The surface covered by this nanobody lay across helices and loops of a Rhodococcus thermonuclease family protein, mixing hydrophobic side chains with charged ones.

The target: MDRVIDGDTVDVLLATGGEPVRVRILGIDTPETVDPDAPVQCWGPEANAWAHQQLDGTTITVTADPVADDTDRYGRLLRYVLLPDGSNYSVRAAETGMARAYIYQGQQLTEAANIAAAQATAQSNGVGLWGAPCFGEAARR

The starting nanobody: QLQLVESGGGLVQAGGSMRLSCAASRNIALIEVGWHRQAPGKQRELVAKIFFDSTYYADSVKGRFTISRDNTKNTVYLQMNSLKVEDTAVYYCAAYDFDELKWYWGQGTQVTVSS

The two are predicted to dock like this:
Amino acid sequence: MDRVIDGDTVDVLLATGGEPVRVRILGIDTPETVDPDAPVQCWGPEANAWAHQQLDGTTITVTADPVADDTDRYGRLLRYVLLPDGSNYSVRAAETGMARAYIYQGQQLTEAANIAAAQATAQSNGVGLWGAPCFGEAARR
Amino acid sequence: QLQLVESGGGLVQAGGSMRLSCAASRNIALIEVGWHRQAPGKQRELVAKIFFDSTYYADSVKGRFTISRDNTKNTVYLQMNSLKVEDTAVYYCAAYDFDELKWYWGQGTQVTVSS
Repeated sequence: MDRVIDGDTVDVLLATGGEPVRVRILGIDTPETVDPDAPVQCWGPEANAWAHQQLDGTTITVTADPVADDTDRYGRLLRYVLLPDGSNYSVRAAETGMARAYIYQGQQLTEAANIAAAQATAQSNGVGLWGAPCFGEAARR
Repeated sequence: QLQLVESGGGLVQAGGSMRLSCAASRNIALIEVGWHRQAPGKQRELVAKIFFDSTYYADSVKGRFTISRDNTKNTVYLQMNSLKVEDTAVYYCAAYDFDELKWYWGQGTQVTVSS
């Protein structure tokens, strides 16, 4: 890990060396918190703090999805992040209510069903962005 | 396992103040902690919660109640000012552990506001 940008975007140092590379984490969308050109969304600061707690100072694995493009139009790598225990970060973020399941341009990612099930569990338990004060809404009060 | 023990409840006159404490059996820095209340014949409602440095308050208590925590003592506080008779309830401390995906609840403490 080089640094967390926000809950769905990180800079990583590859084992091959070189400059940090930016990864857009597949399958999720976290509430906006750091973009100066966008309003801070409900649960954004909380999700960002949680992402730092999960990822800062860790060695992670990035894996591609054969369904997804390798990079997006901004040059970011499109990858899943696997935590040191081997769990999928997108699934963890969804099941804790720190991110929404996200479908880019109708693409059904390989992990989409797992991420959607994790989101449904968080919704049912009313946790994270699905609980107070957001109750699933993006607008801050 | 996480154990929560509430204290500080009792009888107070309307307009008065009271502070509730919730002592946790382990570190709460990465756990969401909140206060819920249940008045007789009513559903339990969230009053306030804290996670990291972010707080939330129900509209019925904004400006009157303040939630805070002391991570060195593993304790969360609810300062209740300008108390009203309608604040009378059993107040529960609750915590959600995001690693275990599990709720923990205290036993409750009675707060009674008399006119």

Initially, the binder's CDR2 loop covered the target around Trp43, Glu46, Trp50 and Ala132, while CDR3 reached Arg92, Glu95, Thr96, Met98 and Val127. Numbering runs sequentially along each chain, and every replacement was in the binder. All the structures and effects I describe were computed, and none was measured.

## Design 1: Positions 52 and 99

Changing phenylalanine 52 to arginine and aspartate 99 to tyrosine greatly reduced predicted binding. Phe52 had rested on the target's Ala49 and Trp50, and Asp99 had formed a salt bridge with its Arg92. Either loss could have mattered, but the new complex was too uncertain to interpret.

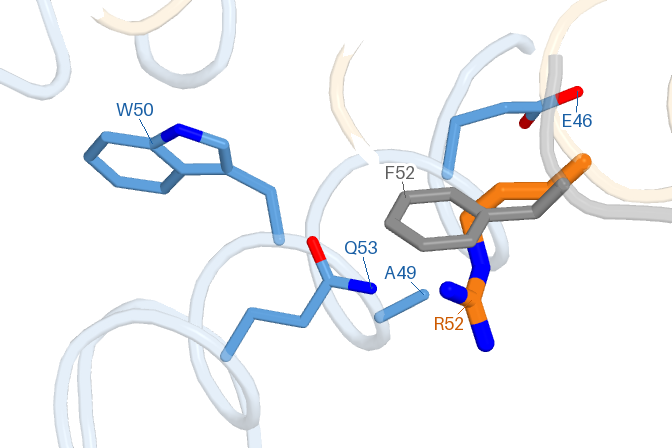
Phenylalanine 52 to arginine, with the old side chain gray, the new one orange, and target Glu46, Ala49, Trp50 and Gln53 blue. Dashes in these pictures mark polar contacts in a single prediction; the text follows the consensus of the predictions, so the two can differ.

## Design 2: A hydroxyl at 52

Phenylalanine 52 to tyrosine came out behind in the prediction. No reliable placement emerged, so I can only infer that a hydroxyl suited the hydrophobic patch at target Ala49 and Trp50 poorly.

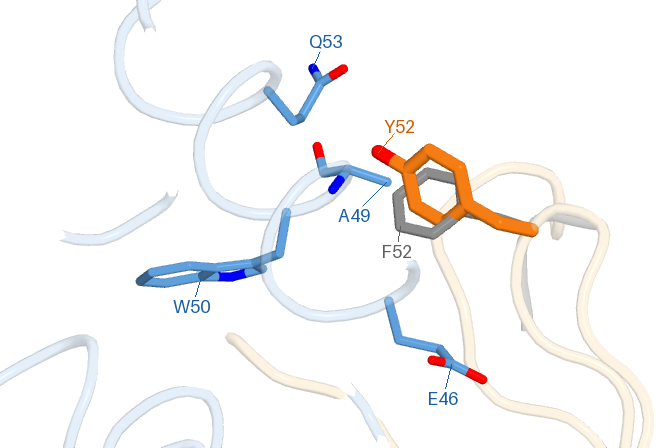
Phenylalanine 52 to tyrosine, laid onto the parent's pose beside target Ala49 and Trp50.

## Design 3: Three aromatic positions

Predicted affinity decreased sharply with phenylalanine 51 to leucine, tyrosine 56 to asparagine and tyrosine 96 to arginine. On the target, the first ring had covered Trp43, Glu46 and Met98, the second Ala132 and Pro133, and the third Val127. With all three gone and the geometry unresolved, their effects were inseparable.

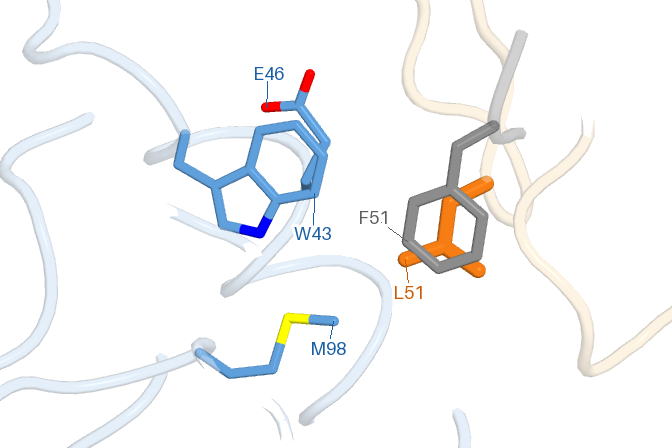
Phenylalanine 51 to leucine, near target Trp43, Glu46 and Met98.

## Design 4: A methyl at 98

Phenylalanine 98 to alanine fell far behind in the prediction. The ring had lain against target Thr96 and Met98, and without it the binder had no convincing placement. A methyl group was probably too small to fill that space.

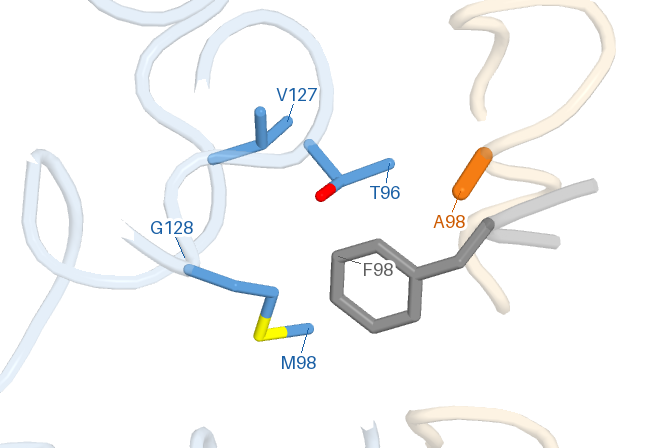
Phenylalanine 98 to alanine, overlaid on the parent's pose by target Thr96 and Met98.

## Design 5: Positions 52 and 98

Together, phenylalanine 52 to arginine and phenylalanine 98 to leucine strongly reduced predicted binding. The new contacts were uncertain. Leucine preserved hydrophobic character, but the pair removed flat rings from both the Trp50 and Met98 regions of the target.

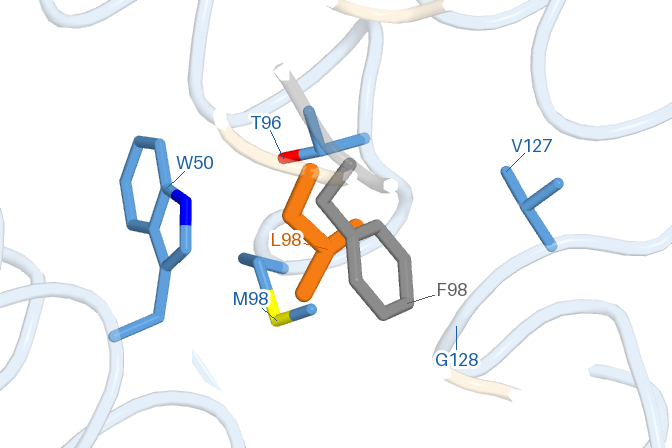
Phenylalanine 98 to leucine, among target Trp50, Thr96, Met98 and Val127.

## Design 6: The charge at 99

With aspartate 99 to leucine, predicted affinity decreased. The salt bridge to target Arg92 gave way to glancing contact with Arg92 and Gln54, probably a poor exchange. Binder Phe98 gained target Gly128, but binder Lys49 and Phe52 lost their contacts with Trp43 and Trp50, respectively.

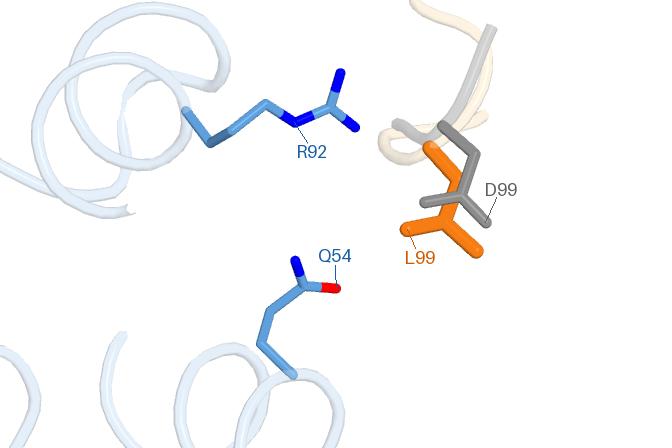
Aspartate 99 to leucine, beside target Gln54 and Arg92.

## Design 7: All three loops

Glutamate 32 to leucine, phenylalanine 51 to tyrosine and tryptophan 103 to isoleucine came out far behind in the prediction. Glu32 and Trp103 had only grazed target Trp43 and Asn125. That made the closely packed position 51 a suspect, though no trustworthy structure confirmed it.

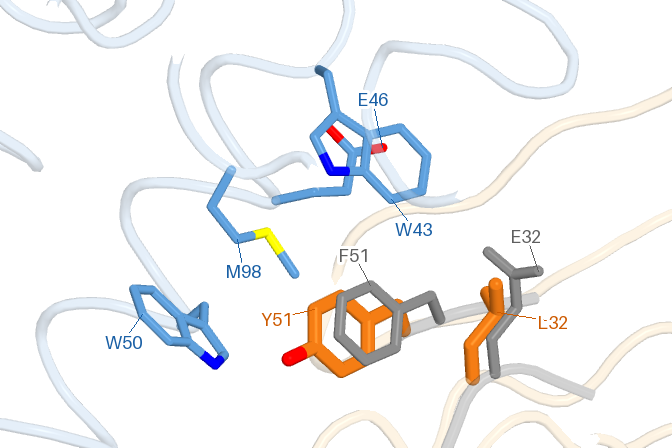
Phenylalanine 51 to tyrosine and glutamate 32 to leucine, with target Trp43, Glu46, Trp50 and Met98.

## Design 8: Positions 57, 96 and 98

Predicted binding was much reduced by tyrosine 57 to arginine, tyrosine 96 to arginine and phenylalanine 98 to leucine. Tyr57 had made no lasting contact, whereas the other rings had covered target Val127, Thr96 and Met98. The complex was unresolved, but added charge and lost rings plausibly suited that largely nonpolar surface badly.

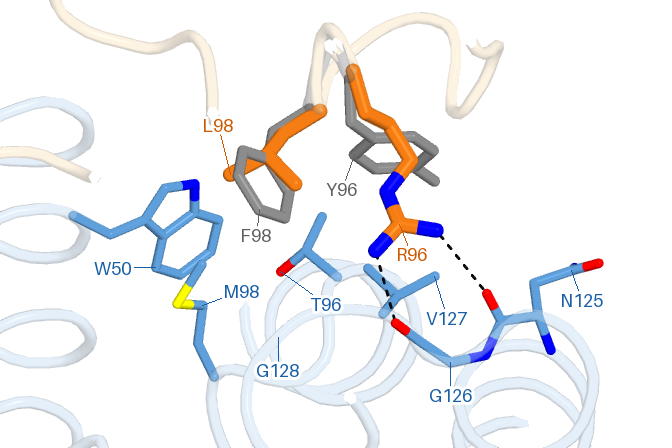
Phenylalanine 98 to leucine and tyrosine 96 to arginine, near target Thr96, Met98 and Val127.

## Design 9: The hydroxyl at 96

Tyrosine 96 to phenylalanine improved predicted binding, and this design became the parent. The ring kept target Val127 and added Asn125, while binder Trp103 settled against Val127 too. Removing the hydroxyl may have let both rings fit more closely.

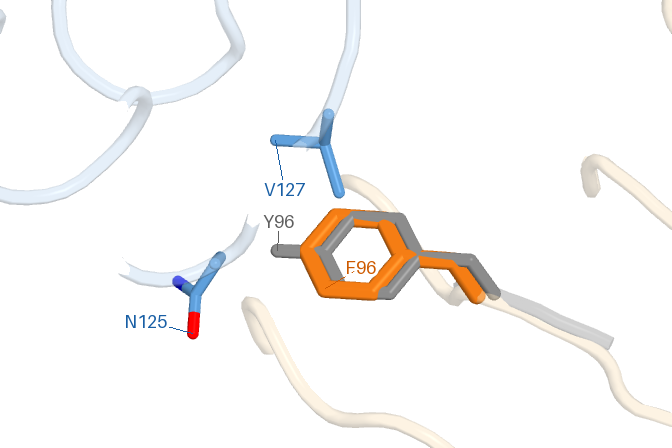
Tyrosine 96 to phenylalanine, beside target Asn125 and Val127.

## Design 10: Positions 55, 56 and 96

Threonine 55 to tryptophan, tyrosine 56 to glutamate and phenylalanine 96 to tyrosine sharply decreased predicted affinity. Thr55 had had no regular partner. The combination undid the previous replacement and removed the ring from target Ala132 and Pro133, both likely costs, although the new arrangement was uncertain.

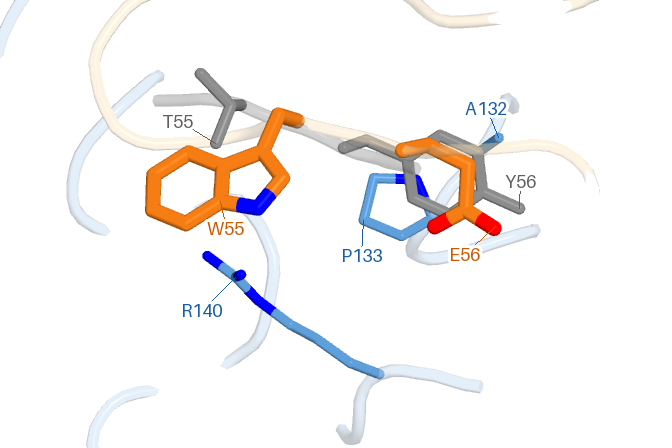
Tyrosine 56 to glutamate and threonine 55 to tryptophan, near target Ala132, Pro133 and Arg140.

## Design 11: Positions 32 and 51

The prediction put glutamate 32 to tryptophan with phenylalanine 51 to methionine far behind the parent. Both original residues had bordered target Trp43. Crowding at 32 or a flexible chain replacing the ring at 51 could explain this, but there was no dependable pose to inspect.

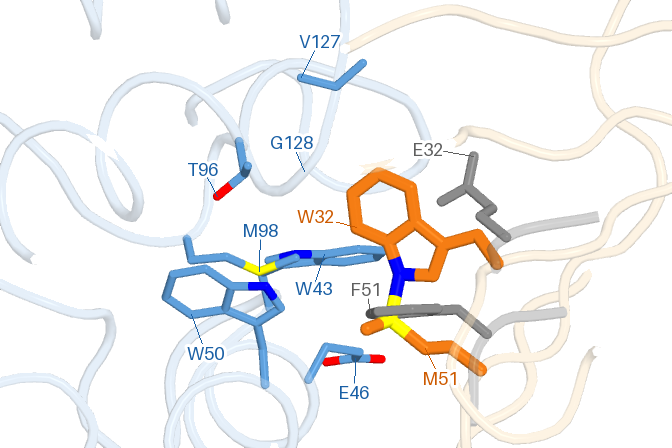
Phenylalanine 51 to methionine and glutamate 32 to tryptophan, among target Trp43, Glu46, Trp50 and Met98.

## Design 12: Positions 51 and 96

Phenylalanine 51 to tryptophan and phenylalanine 96 to methionine greatly reduced predicted binding. The larger ring traded target Trp43 for Trp50, while the methionine merely brushed Val127. Binder Phe52 lost Trp50, Asp99 its salt bridge, and Trp103 a hydrogen bond to the target's Asn125 backbone, suggesting a disturbance across the interface.

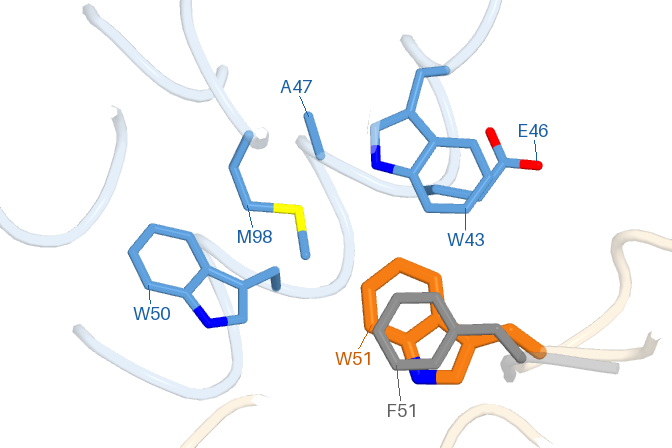
Phenylalanine 51 to tryptophan, with target Trp43, Glu46, Trp50 and Met98.

## Design 13: A ring at 101

Leucine 101 to tyrosine decreased predicted affinity. Leucine had touched target Glu95; tyrosine also reached Thr121 and Val127 and hydrogen-bonded to Asn125 and the Glu95 backbone. However, binder Phe52 lost target Trp50, Phe96 lost Asn125, and the Asp99 salt bridge broke. Those losses apparently outweighed the gains here and in CDR2.

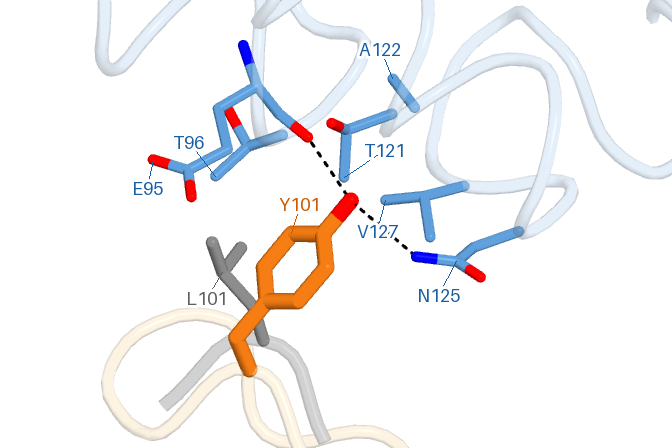
Leucine 101 to tyrosine, among target Glu95, Thr121, Asn125 and Val127.

## Design 14: Positions 54 and 55

Serine 54 to phenylalanine and threonine 55 to glutamine came out ahead in the prediction, and both were carried forward. Serine had hydrogen-bonded to target Glu46, whereas the ring lay across Pro45 and Glu46. Position 55 still had no steady partner, so broader packing was the likelier cause, though neither replacement was tested alone. Binder Lys62 also approached the like-charged target Arg141.

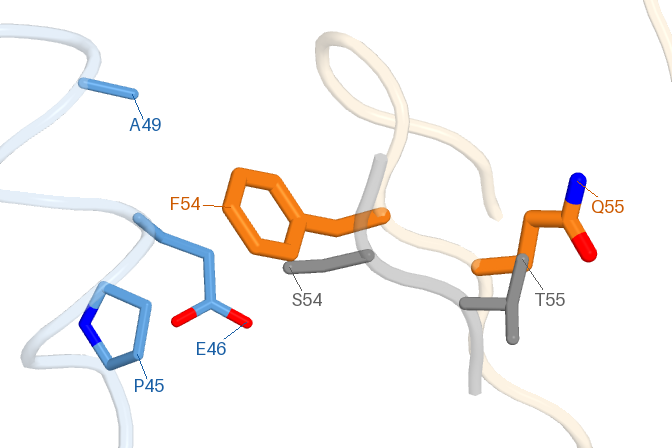
Serine 54 to phenylalanine and threonine 55 to glutamine, near target Pro45, Glu46 and Ala49.

## Design 15: Positions 99 and 101

Predicted binding was reduced with aspartate 99 to tyrosine and leucine 101 to lysine. Lysine formed a salt bridge with target Glu95, but tyrosine left Arg92, and binder Phe98 lost target Met98. The new ion pair seemingly could not compensate.

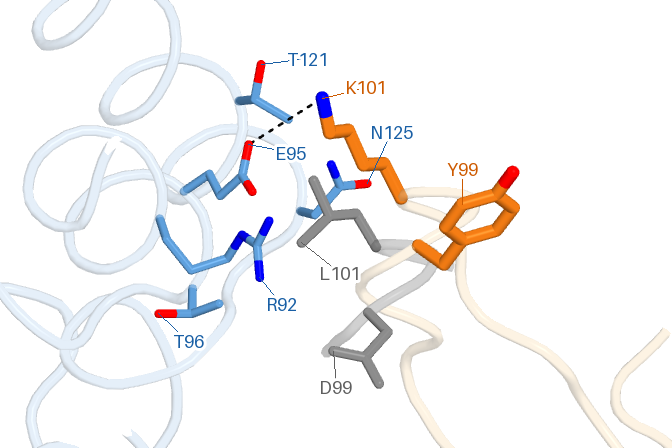
Leucine 101 to lysine and aspartate 99 to tyrosine, beside target Arg92 and Glu95.

## Design 16: Positions 96 and 99

Phenylalanine 96 to isoleucine with aspartate 99 to lysine finished behind the parent in the prediction. Isoleucine held target Val127 but not Asn125. Lysine found no stable partner, perhaps because target Arg92 repelled it.

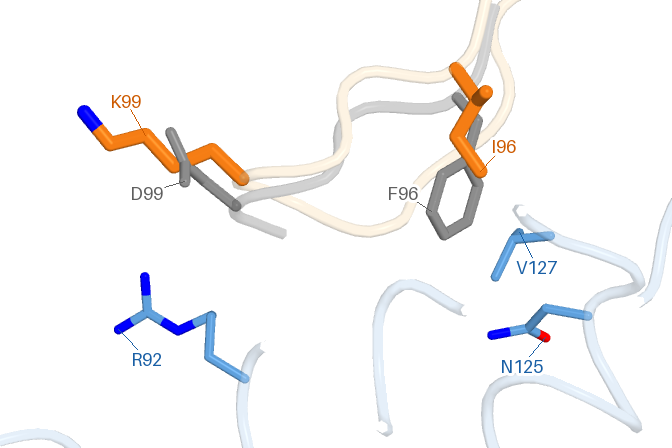
Phenylalanine 96 to isoleucine and aspartate 99 to lysine, with target Arg92, Asn125 and Val127.

## Design 17: Positions 31, 99 and 101

Predicted affinity increased with isoleucine 31 to tyrosine, aspartate 99 to asparagine and leucine 101 to isoleucine, giving a new parent. Asn99 held target Arg92 through a backbone hydrogen bond, so the salt bridge was dispensable here. Ile101 kept target Glu95, position 31 stayed off the interface, and binder Lys62 no longer neighboured target Arg141. These contacts did not clearly explain the gain.

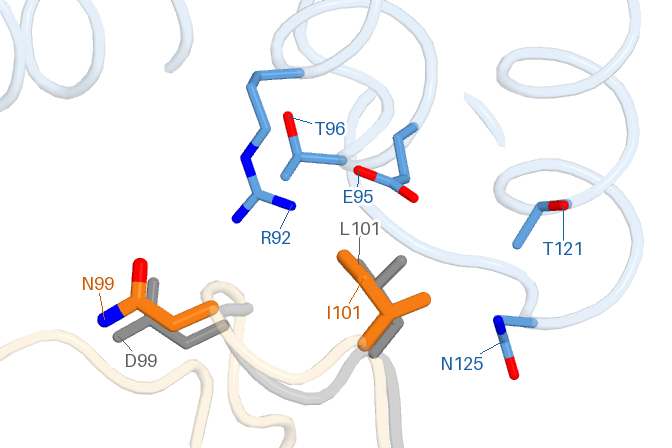
Leucine 101 to isoleucine and aspartate 99 to asparagine, beside target Arg92 and Glu95.

## Design 18: Positions 53, 99 and 103

Aspartate 53 to glycine, asparagine 99 to aspartate and tryptophan 103 to tyrosine reduced predicted binding. Position 53 remained without steady contact, and 99 kept its backbone hydrogen bond. Tyr103 retained target Val127 but lost both packing and hydrogen bonding with Asn125, a plausible cause, while binder Lys49 slipped off target Trp43.

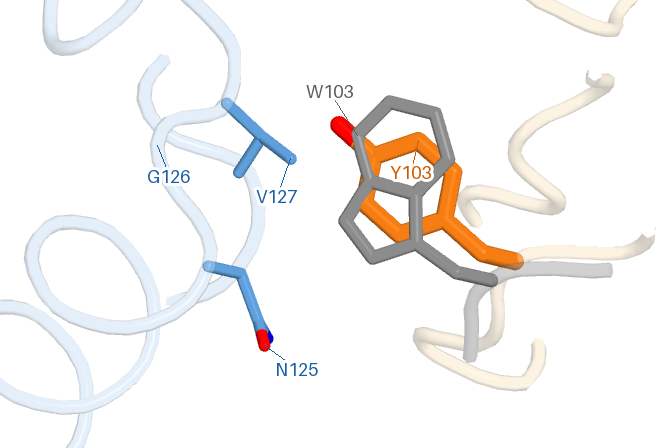
Tryptophan 103 to tyrosine, near target Asn125, Gly126 and Val127.

## What the predictions favored

Design 17 was the best overall, far ahead of the start in predicted binding and with a confidently modelled interface. It carried the new residues Tyr31, Phe54, Gln55, Phe96, Asn99 and Ile101.

Its sequence: QLQLVESGGGLVQAGGSMRLSCAASRNIALYEVGWHRQAPGKQRELVAKIFFDFQYYADSVKGRFTISRDNTKNTVYLQMNSLKVEDTAVYYCAAFDFNEIKWYWGQGTQVTVSS

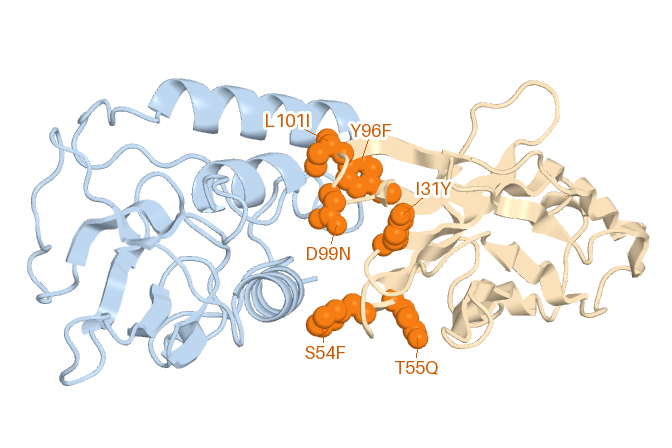
The final complex, with the target pale blue, the binder pale orange, and side chains that differ from the start as orange spheres.

The predictions favored a broad aromatic face. In CDR2, that meant phenylalanines at 51 against target Trp43 and Met98, at 52 against Ala49 and Trp50, and at 54 over Pro45 and Glu46, with binder Lys49 and Tyr56 holding the target's Ala132 loop. In CDR3, it meant Phe98 on target Thr96 and Met98, and Phe96 and Trp103 on target Asn125 and Val127. Asparagine or aspartate suited position 99, facing target Arg92, and a branched aliphatic residue suited 101, against Glu95.

The predictions disfavored hydroxyls on the rings at 52 and 96, alanine at 98, leucine at 99 and tyrosine at 101. Combined replacements also argued, less directly, against resizing the central rings or exchanging them for charges, and against gaining a new contact at the expense of established packing.